The target is the thiamine biosynthesis protein ThiS from Gammaproteobacteria.

Target sequence: MATVAQIYINGESQQLESNVTLAHLLNELGLAGKRLAVELNQEIVPRSTYAEVVLEADDRIEIVQAIGGG

Starting nanobody, numbered sequentially along the chain: QVQLVETGGGLVQAGGSLRLSCAASGNIDSPNRMGWYRQAPGKQRELVAAITNTGRTEYADSVQGRFTISRDNAKNAVYLQMNSLTPEDTAVYFCNATYYILEGTLKKYNYWGQGTQVTVSS

Co-folded model of the target and the binder:
Amino acid sequence: MATVAQIYINGESQQLESNVTLAHLLNELGLAGKRLAVELNQEIVPRSTYAEVVLEADDRIEIVQAIGGG
Amino acid sequence: QVQLVETGGGLVQAGGSLRLSCAASGNIDSPNRMGWYRQAPGKQRELVAAITNTGRTEYADSVQGRFTISRDNAKNAVYLQMNSLTPEDTAVYFCNATYYILEGTLKKYNYWGQGTQVTVSS
């Protein structure tokens, strides 16, 4: 039985099964492999850790197009 | 612009089955998520089932085990097989398609069909 959690993506709520990783979410958004920056709860998430980050209820995710430099 | 065309609604006896179909047109990209919502008289629209471009499914508790959502990505179509119907399933069923586009920030676009009536008689 999947547990549904509410998360926020760029300020908009979404329902998400428990134990979904950030990498999986990005794939469902059509963003796998795209040049982007992700913040989880106001902290930058390194791309190398996307598959290890498990999303939880009330997580706030900000996704923006990455611009070079930095 | 995306248009959604729903078919398969109708009148059925309790215990019966229906299969709803919906196809998205007007945009050649596959929707990131497609699903079915329903609205009964005097109630708010509620999620019935959804399926993502990766095949992950989501069902309302009240339909779990009785309804099956599936998707044909080549046709941008979604299907809802509804078994063991009860009068409580009577509602207008709406198809939904969601697209996500990254344009500086992530933008979400939702499209809805006109709805198809499902009526389950006792």
């Amino acid at each position: 039985m999947a547990t549904v959690a509410q998360i926020y993506i760029n300020g908009e709520s979404q329902q998400l099964e428990s134990n979904v990783t950030l990498a999986h979410l990005l794939n469902e958004l059509g963003l796998a492999g795209k040049r982007l920056a992700v913040e989880l709860n106001q902290e930058i998430v390194p791309r190398s850790t996307y598959a290890e980050v498990v999303l939880e209820a009330d997580d706030r995710i900000e996704i923006v197009q990455a611009i070079g430099g930095g | 612009q995306v248009q959604l065309v729903e078919t398969g609604g109708g009148l059925v006896q309790a215990g019966g089955s229906l299969r709803l179909s919906c196809a998205a047109s007007g945009n050649i990209d596959s929707p990131n998520r497609m699903g079915w919502y329903r609205q009964a008289p005097g109630k708010q629209r509620e999620l019935v089932a959804a399926i993502t471009n990766t095949g992950r499914t989501e069902y309302a508790d009240s339909v779990q085990g009785r309804f099956t959502i599936s998707r044909d990505n080549a046709k941008n179509a979604v299907y809802l097989q509804m078994n063991s119907l009860t009068p409580e399933d009577t509602a207008v069923y709406f198809c939904n398609a969601t697209y996500y586009i990254l344009e500086g920030t992530l933008k979400k676009y939702n499209y809805w069909g006109q709805g198809t009536q499902v009526t389950v008689s006792s």

All structures and binding outcomes here are computational predictions, and none has been measured.

The first round mutates the nanobody's Asn32 to Asp in CDR1, and Tyr100 to Leu and Lys108 to Thr in CDR3. Predicted affinity is lower. The mutations make the binder more negative and remove an aromatic ring, but the model places neither design reliably on the target, so contacts cannot explain the result. The starting sequence remains the reference, the best design so far.

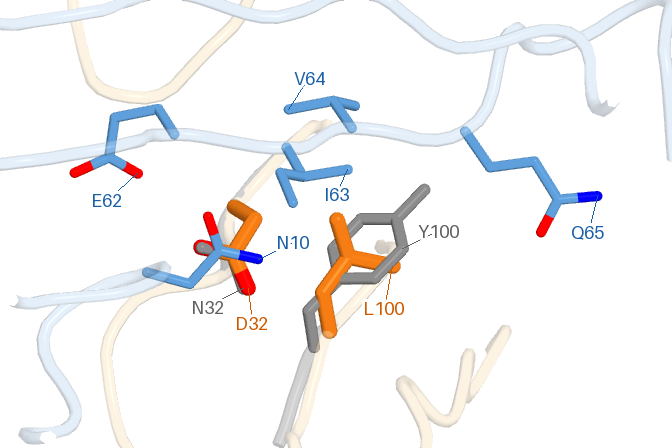
Asn32 to Asp and Tyr100 to Leu near the target's Asn10 and Glu62 to Gln65, with the old binder laid onto the new pose, old side chains gray, new ones orange and target residues blue. In every panel, a dashed line is a polar contact in that particular model; the text counts only contacts that most of the models share.

Round 2 changes Tyr100 to Arg and Glu103 to Lys, both in CDR3. The variant is less likely to bind, by the model. Making this loop more positive still yields no dependable pose to interpret, and both mutations are dropped.

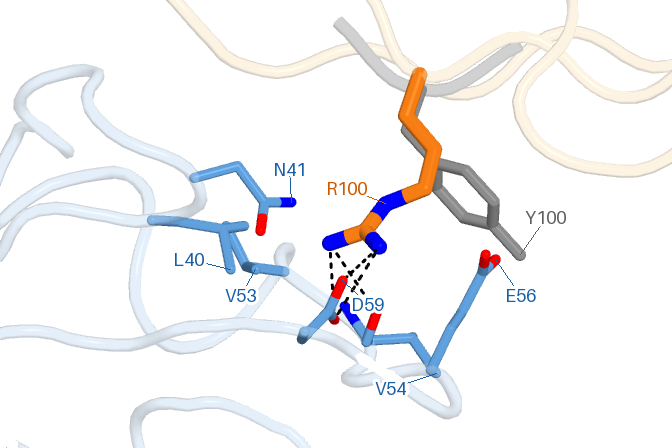
Tyr100 to Arg near the target's Leu40, Asn41, Glu56 and Asp59, with the old binder laid onto the new pose.

Round 3 takes Tyr100 to Trp and Leu102 to Phe, which is predicted to strengthen binding. A defined pose now appears. Trp100 lies against the target's Ile9, Glu12, Gln14 and Leu29 and hydrogen-bonds to Gln14, while Phe102 rests on the target's Leu31 and Gln65. Broad rings plausibly help by covering exposed hydrophobic side chains, though neither mutation can be credited alone. Both enter the reference.

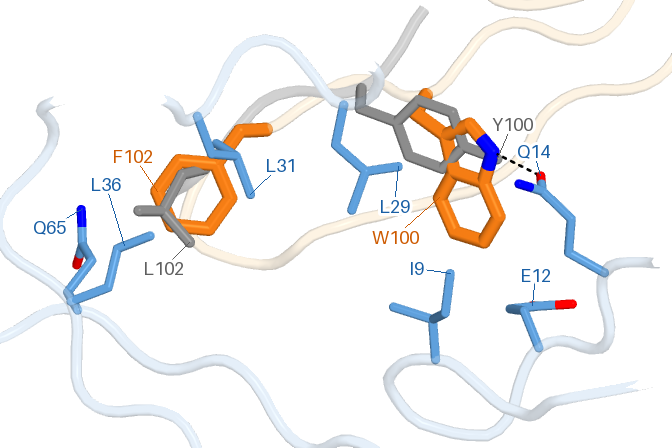
Tyr100 to Trp and Leu102 to Phe beside the target's Ile9, Gln14, Leu29, Leu31 and Gln65.

Round 4 combines Asn32 to Lys with two CDR2 mutations, Glu58 to Tyr and Tyr59 to Trp. Predicted affinity is much lower. In the reference, Asn32 hydrogen-bonds to the backbone of the target's Glu28, Glu58 meets the target's Leu16 and bonds to its Glu17 backbone, and Tyr59 grazes its N-terminal residues. All three replacements are larger and may not fit, since the pose becomes uncertain. None is kept.

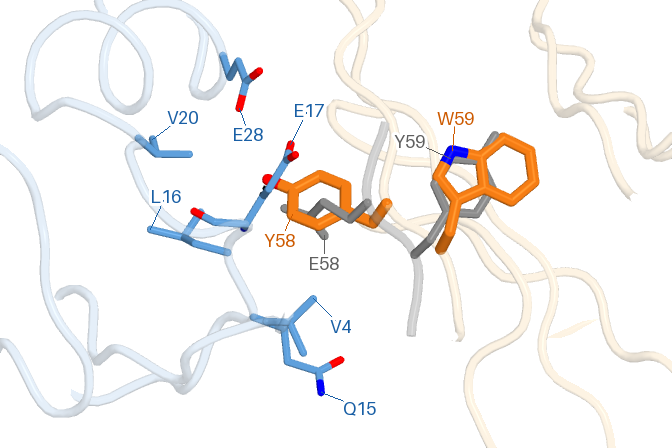
Glu58 to Tyr and Tyr59 to Trp near the target's Val4, Gln15, Leu16 and Glu17.

In round 5, Glu58 goes to Ile and Trp100 back to Tyr, and predicted affinity is higher. Ile58 gives up the bond to the target's Glu17 but stays on its Leu16, a natural partner for a hydrocarbon side chain. Removing a negative charge beside Glu17 may also help. Tyr100 covers less than Trp did, yet still reaches the target's Gln14 and Leu29. Elsewhere, the binder's Arg33 gains a hold on the target's Gln14 and Gln15 backbone, and Phe102 reaches its Lys34. This design becomes the reference.

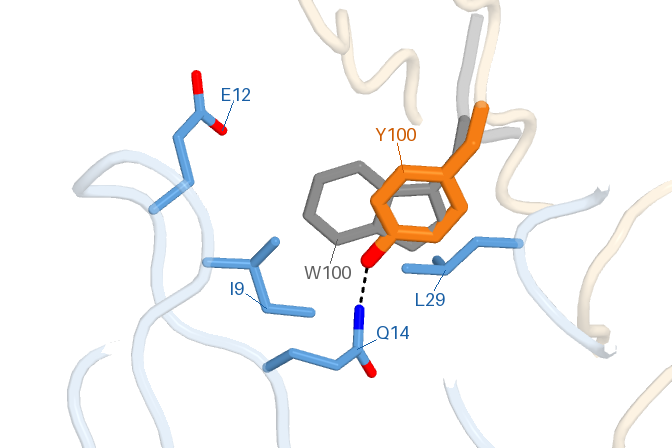
Trp100 to Tyr with the target's Ile9, Glu12, Gln14 and Leu29.

Round 6 brings Asn32 to Thr, Tyr59 to Phe and, in CDR3, Leu106 to Ile. Together they are predicted to weaken binding. Ile106 touches the target's Leu29 and Leu31 as Leu did, and position 59 remains marginal. Thr32, however, loses the hydrogen bond to the target's Glu28 backbone. That is the likeliest cost, and it comes despite a new contact between Tyr100 and the target's Ile9. The reference stands.

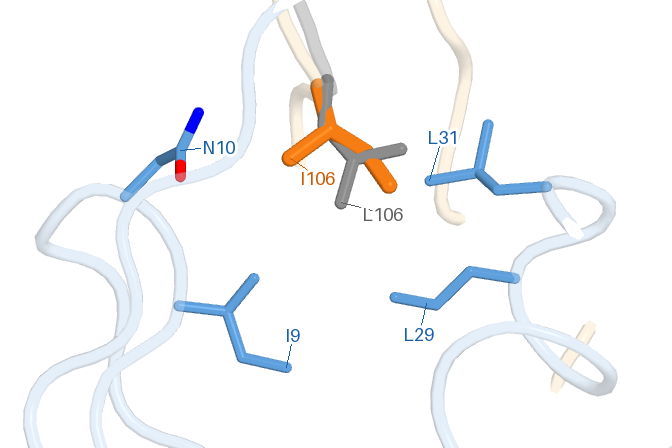
Leu106 to Ile among the target's Ile9, Asn10, Leu29 and Leu31.

Round 7 mutates Ile58 to Val, Tyr100 to Phe and Phe102 to Tyr. By the model, this variant is far less likely to bind, and it has no trustworthy pose. Val offers less surface to the target's Leu16, and Phe100 lacks the hydroxyl needed to bond with its Gln14. Tyr102 brings a hydroxyl to a largely hydrophobic patch formed by the target's Leu31, Lys34, Leu36, Val64 and Gln65. Any of these could matter, and all are discarded.

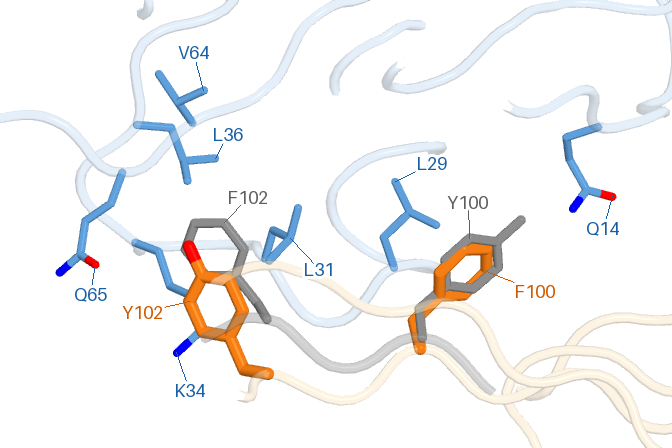
Tyr100 to Phe and Phe102 to Tyr near the target's Gln14, Leu29, Leu31 and Leu36, with the variant laid onto the earlier pose.

Round 8 pairs Phe102 to Glu with Lys108 to Tyr, and predicted affinity is sharply lower. The model can no longer settle on a binding mode. A carboxylate is probably a poor substitute for a ring against the target's Leu31, Leu36 and Val64, and Tyr108 removes the lysine that bonded to its Ser13 backbone. The reference is unchanged.

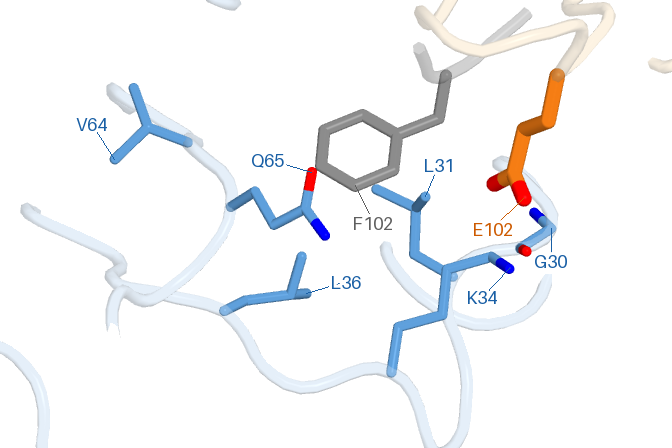
Phe102 to Glu near the target's Leu31, Lys34, Leu36 and Val64, with the variant laid onto the earlier pose.

Round 9 makes one mutation in CDR2, Asn53 to Gln, which is predicted to weaken binding. Either amide hydrogen-bonds to the backbone of the target's Glu28, so the contacts do not explain the difference. The longer side chain may pay more to hold the same geometry. Asn53 stays.

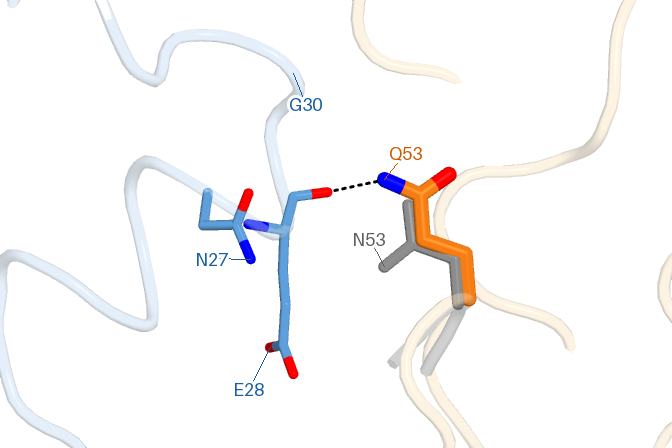
Asn53 to Gln beside the target's Asn27, Glu28 and Gly30.

Round 10 changes Thr54 to Val in CDR2, Phe102 back to Leu, and Glu103 to Gly. The result is more likely to bind, by the model. Val54 still leans on the target's Glu28 but cannot form Thr's hydrogen bonds to it and to His24. Leu102 retains only the target's Leu31 and Gln65, and Gly103 brushes that Gln65, whereas Glu103 had no stable partner.

Around them, the binder's Asn32 gains packing and a backbone bond at the target's Leu29, and Arg56 settles against its Glu28. Meanwhile Thr52 loses its bond to the target's Glu28, and Leu106 leaves its Leu29. Glycine's flexibility may let the loop seat better, but no mutation is isolated. All three are carried forward.

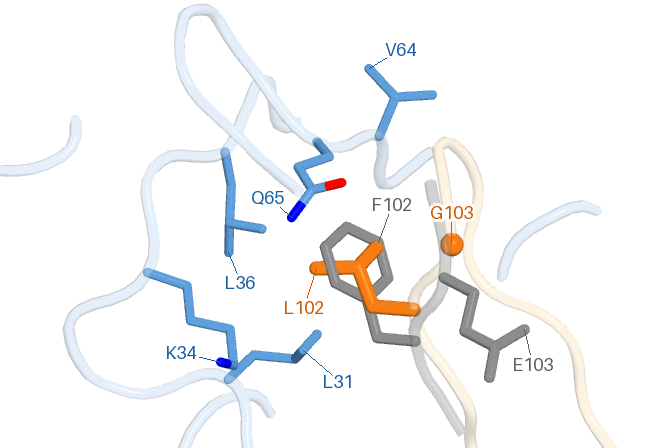
Phe102 to Leu and Glu103 to Gly near the target's Leu31, Lys34, Leu36, Val64 and Gln65.

In round 11, Val54 to Phe accompanies Leu102 to Phe. Predicted affinity is much lower. Phe54 extends to the target's Asn27, Phe102 regains its wider patch, and Thr52 bonds to the target's Glu28 again, but Asn32 loses hold of the target's Leu29 and Arg56 leaves its His24. Since Phe102 served in earlier references, bulk at 54 is the stronger suspect. Larger side chains can add contacts while upsetting their neighbors, and neither is kept.

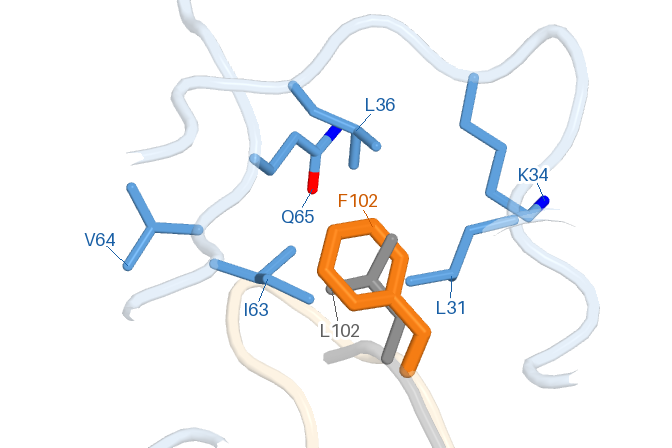
Leu102 to Phe with the target's Leu31, Lys34, Leu36, Val64 and Gln65.

Round 12 mutates Asn110 to Asp, late in CDR3, and this is predicted to strengthen binding. Neither residue touches the target consistently, and elsewhere Asn32 stops packing against the target's Leu29 and Arg56 against its His24. The contacts therefore do not account for the gain, which might come from an effect on loop shape. Asp110 joins the reference.

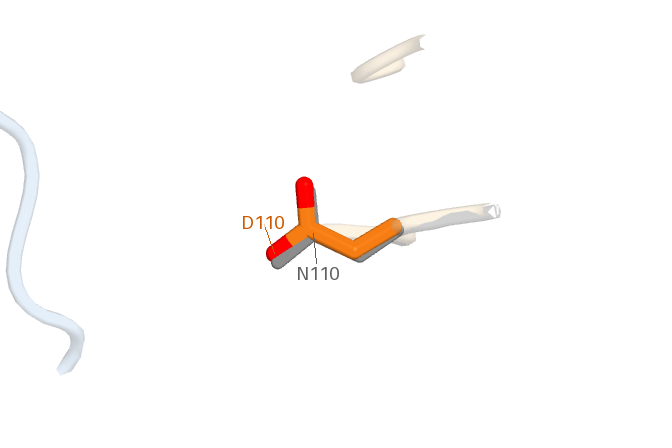
Asn110 to Asp, with no target residue close enough to be drawn.

Round 13 takes Thr98 to His and Tyr100 to Lys in CDR3. The model rates the variant far less likely to bind and cannot place it reliably. Thr98 only skims the target's Gln14, whereas Tyr100 bonds to that residue and covers the target's Ile9 and Leu29. Lys can donate a hydrogen bond but has no flat hydrophobic face, and His may crowd the site. Both are rejected.

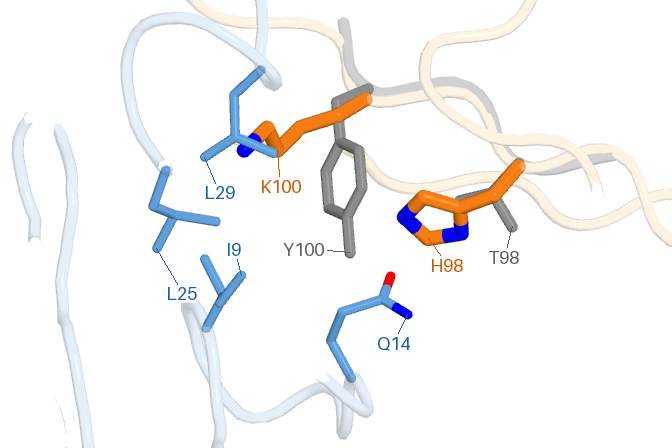
Thr98 to His and Tyr100 to Lys near the target's Ile9, Gln14, Leu25 and Leu29, with the variant laid onto the earlier pose.

Round 14 changes Arg33 to Lys in CDR1 and Thr105 to Ile in CDR3. These are predicted to weaken binding greatly, and the pose becomes unreliable. Lys keeps the charge but lacks the reach and flat guanidinium of Arg33, which lies on the target's Gln14 and bonds to its Gln15 backbone. Ile has no hydroxyl to continue Thr105's bond with the target's Asn10. Either loss could be responsible, and the reference holds.

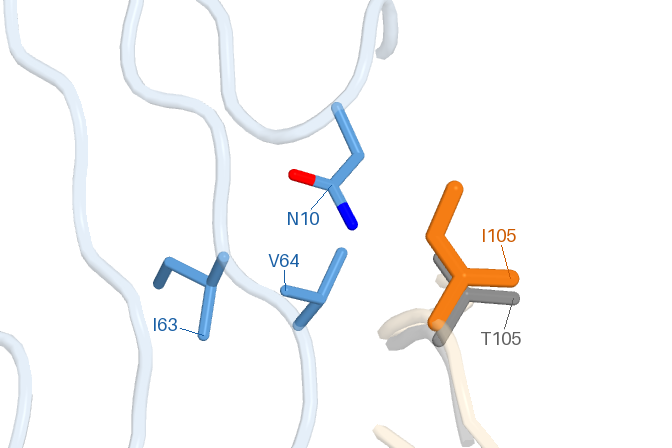
Thr105 to Ile near the target's Asn10, Ile63 and Val64.

With Asn32 to Phe and Leu106 to Val in round 15, predicted affinity is far lower. No convincing pose remains. A phenyl ring cannot reproduce Asn32's hydrogen bonds to the backbone of the target's Glu28 and Leu29, and Val may fall short of the target's Leu31, which Leu106 reaches. Neither mutation is retained.

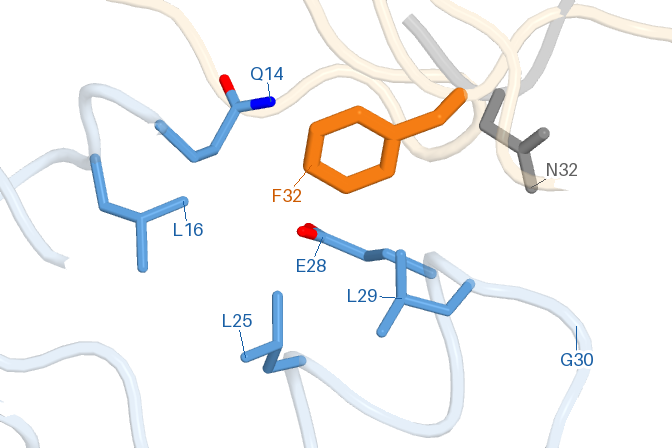
Asn32 to Phe near the target's Leu25, Glu28, Leu29 and Gly30.

Round 16 tests Leu102 to Pro alone, which is predicted to weaken binding substantially. Pro makes only glancing contact with the target's Leu31 and Gln65. Elsewhere, Thr105 loses its bond to the target's Asn10, Asn32 its bond to the target's Leu29, and Arg56 its salt bridge with the target's Glu17. Renewed packing by Arg56 and Leu106 does not compensate. Proline's constrained backbone probably distorts CDR3 and shifts the whole binder. Leu102 stays.

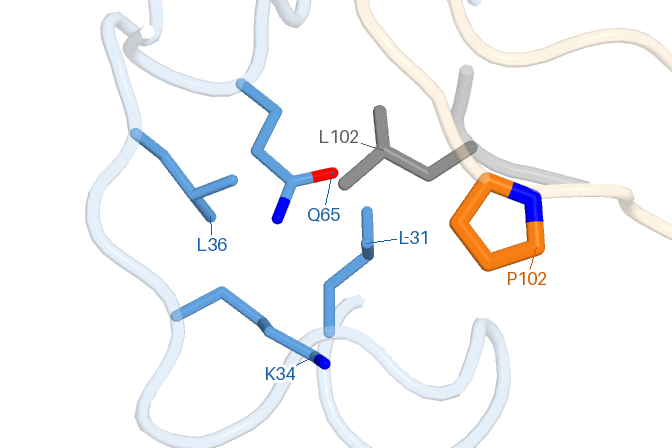
Leu102 to Pro beside the target's Leu31, Lys34, Leu36 and Gln65.

Round 17 makes Asn32 to Thr on its own, and predicted affinity is lower. Thr rests against the target's Leu29 but loses the backbone hydrogen bonds to that residue and Glu28, while Leu106 picks up the target's Ile63. This supports the suspicion from round 6: the amide seems to suit the exposed backbone at the end of the target's helix better than a short hydroxyl does. Asn32 is retained.

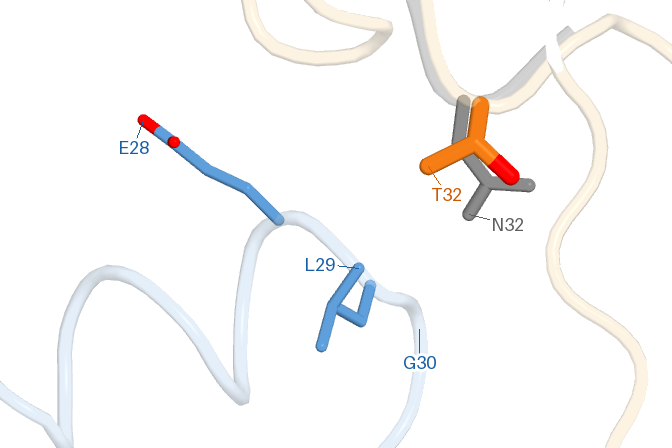
Asn32 to Thr beside the target's Glu28, Leu29 and Gly30.

Round 18 combines Thr52 to Asn in CDR2 with Leu102 to Lys. The variant is much less likely to bind, by the model, and its placement is unresolved. Asn may fit less snugly than Thr against the target's Glu28, and Lys puts a charge where Leu met the target's Leu31, echoing Glu in round 8. Both are dropped.

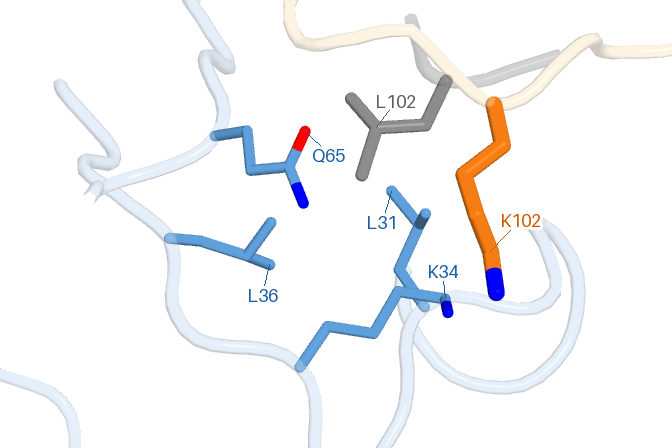
Leu102 to Lys near the target's Leu31, Lys34, Leu36 and Gln65, with the variant laid onto the earlier pose.

Round 19 mutates Thr52 to Arg and Lys108 to Tyr. Predicted affinity is far lower, with no reliable pose. Arg might complement the target's Glu28, but may be too large for this spot, and Arg56 already pairs with that acid. Tyr108 replaces a lysine that lies along the target's Glu12 and bonds to its Ser13 backbone. The two effects cannot be separated, and the reference stays.

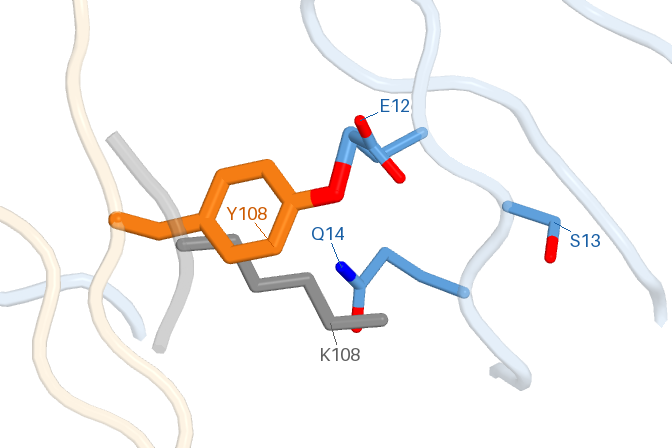
Lys108 to Tyr near the target's Glu12, Ser13 and Gln14.

The best design overall comes from round 12. It differs from the start by Thr54 to Val, Glu58 to Ile, Glu103 to Gly and Asn110 to Asp. Its predicted affinity is far higher, though the modelled interface is only moderately confident.

Final sequence: QVQLVETGGGLVQAGGSLRLSCAASGNIDSPNRMGWYRQAPGKQRELVAAITNVGRTIYADSVQGRFTISRDNAKNAVYLQMNSLTPEDTAVYFCNATYYILGGTLKKYDYWGQGTQVTVSS

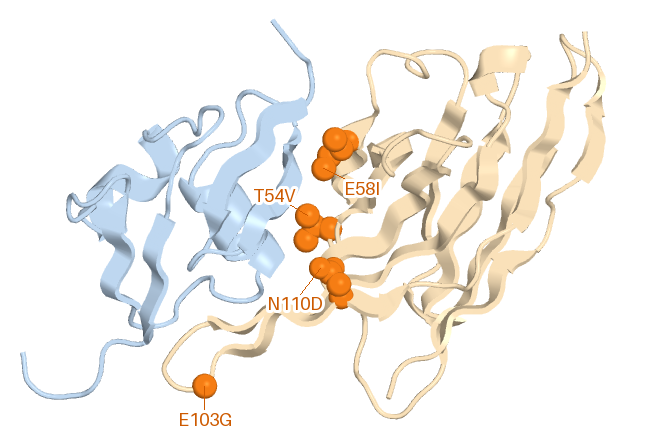
The whole final complex, with the target pale blue, the binder pale orange and side chains that differ from the start as orange spheres.

Against this target, the predictions favor short amides at binder positions 32 and 53, which bond to the target's backbone at Glu28 and, for Asn32, Leu29. Compact Thr52 and Val54 sit against the target's Glu28, and Arg56 forms salt bridges with it and Glu17. Along the target's Glu12 to Gln15 strand, long basic side chains at 33 and 108 bond to the backbone, and hydrophobic Ile58 covers the target's Leu16 just beyond.

In CDR3, the predictions favor an aromatic hydrogen-bond donor at 100, Tyr or Trp, spanning the target's Ile9, Gln14 and Leu29. They also favor hydrophobic residues at 102 and 106 against its Leu31, and a hydroxyl at 105 for its Asn10. Gly103 and Asp110 accompany gains without a clear explanation from their contacts.

The clearest changes to avoid, each tested alone, are Pro102, Thr32 and Gln53. Charge at 100 or 102, bulk at 32, 52 or 54, and replacement of Lys108 also look unfavorable, though they appear only alongside other mutations.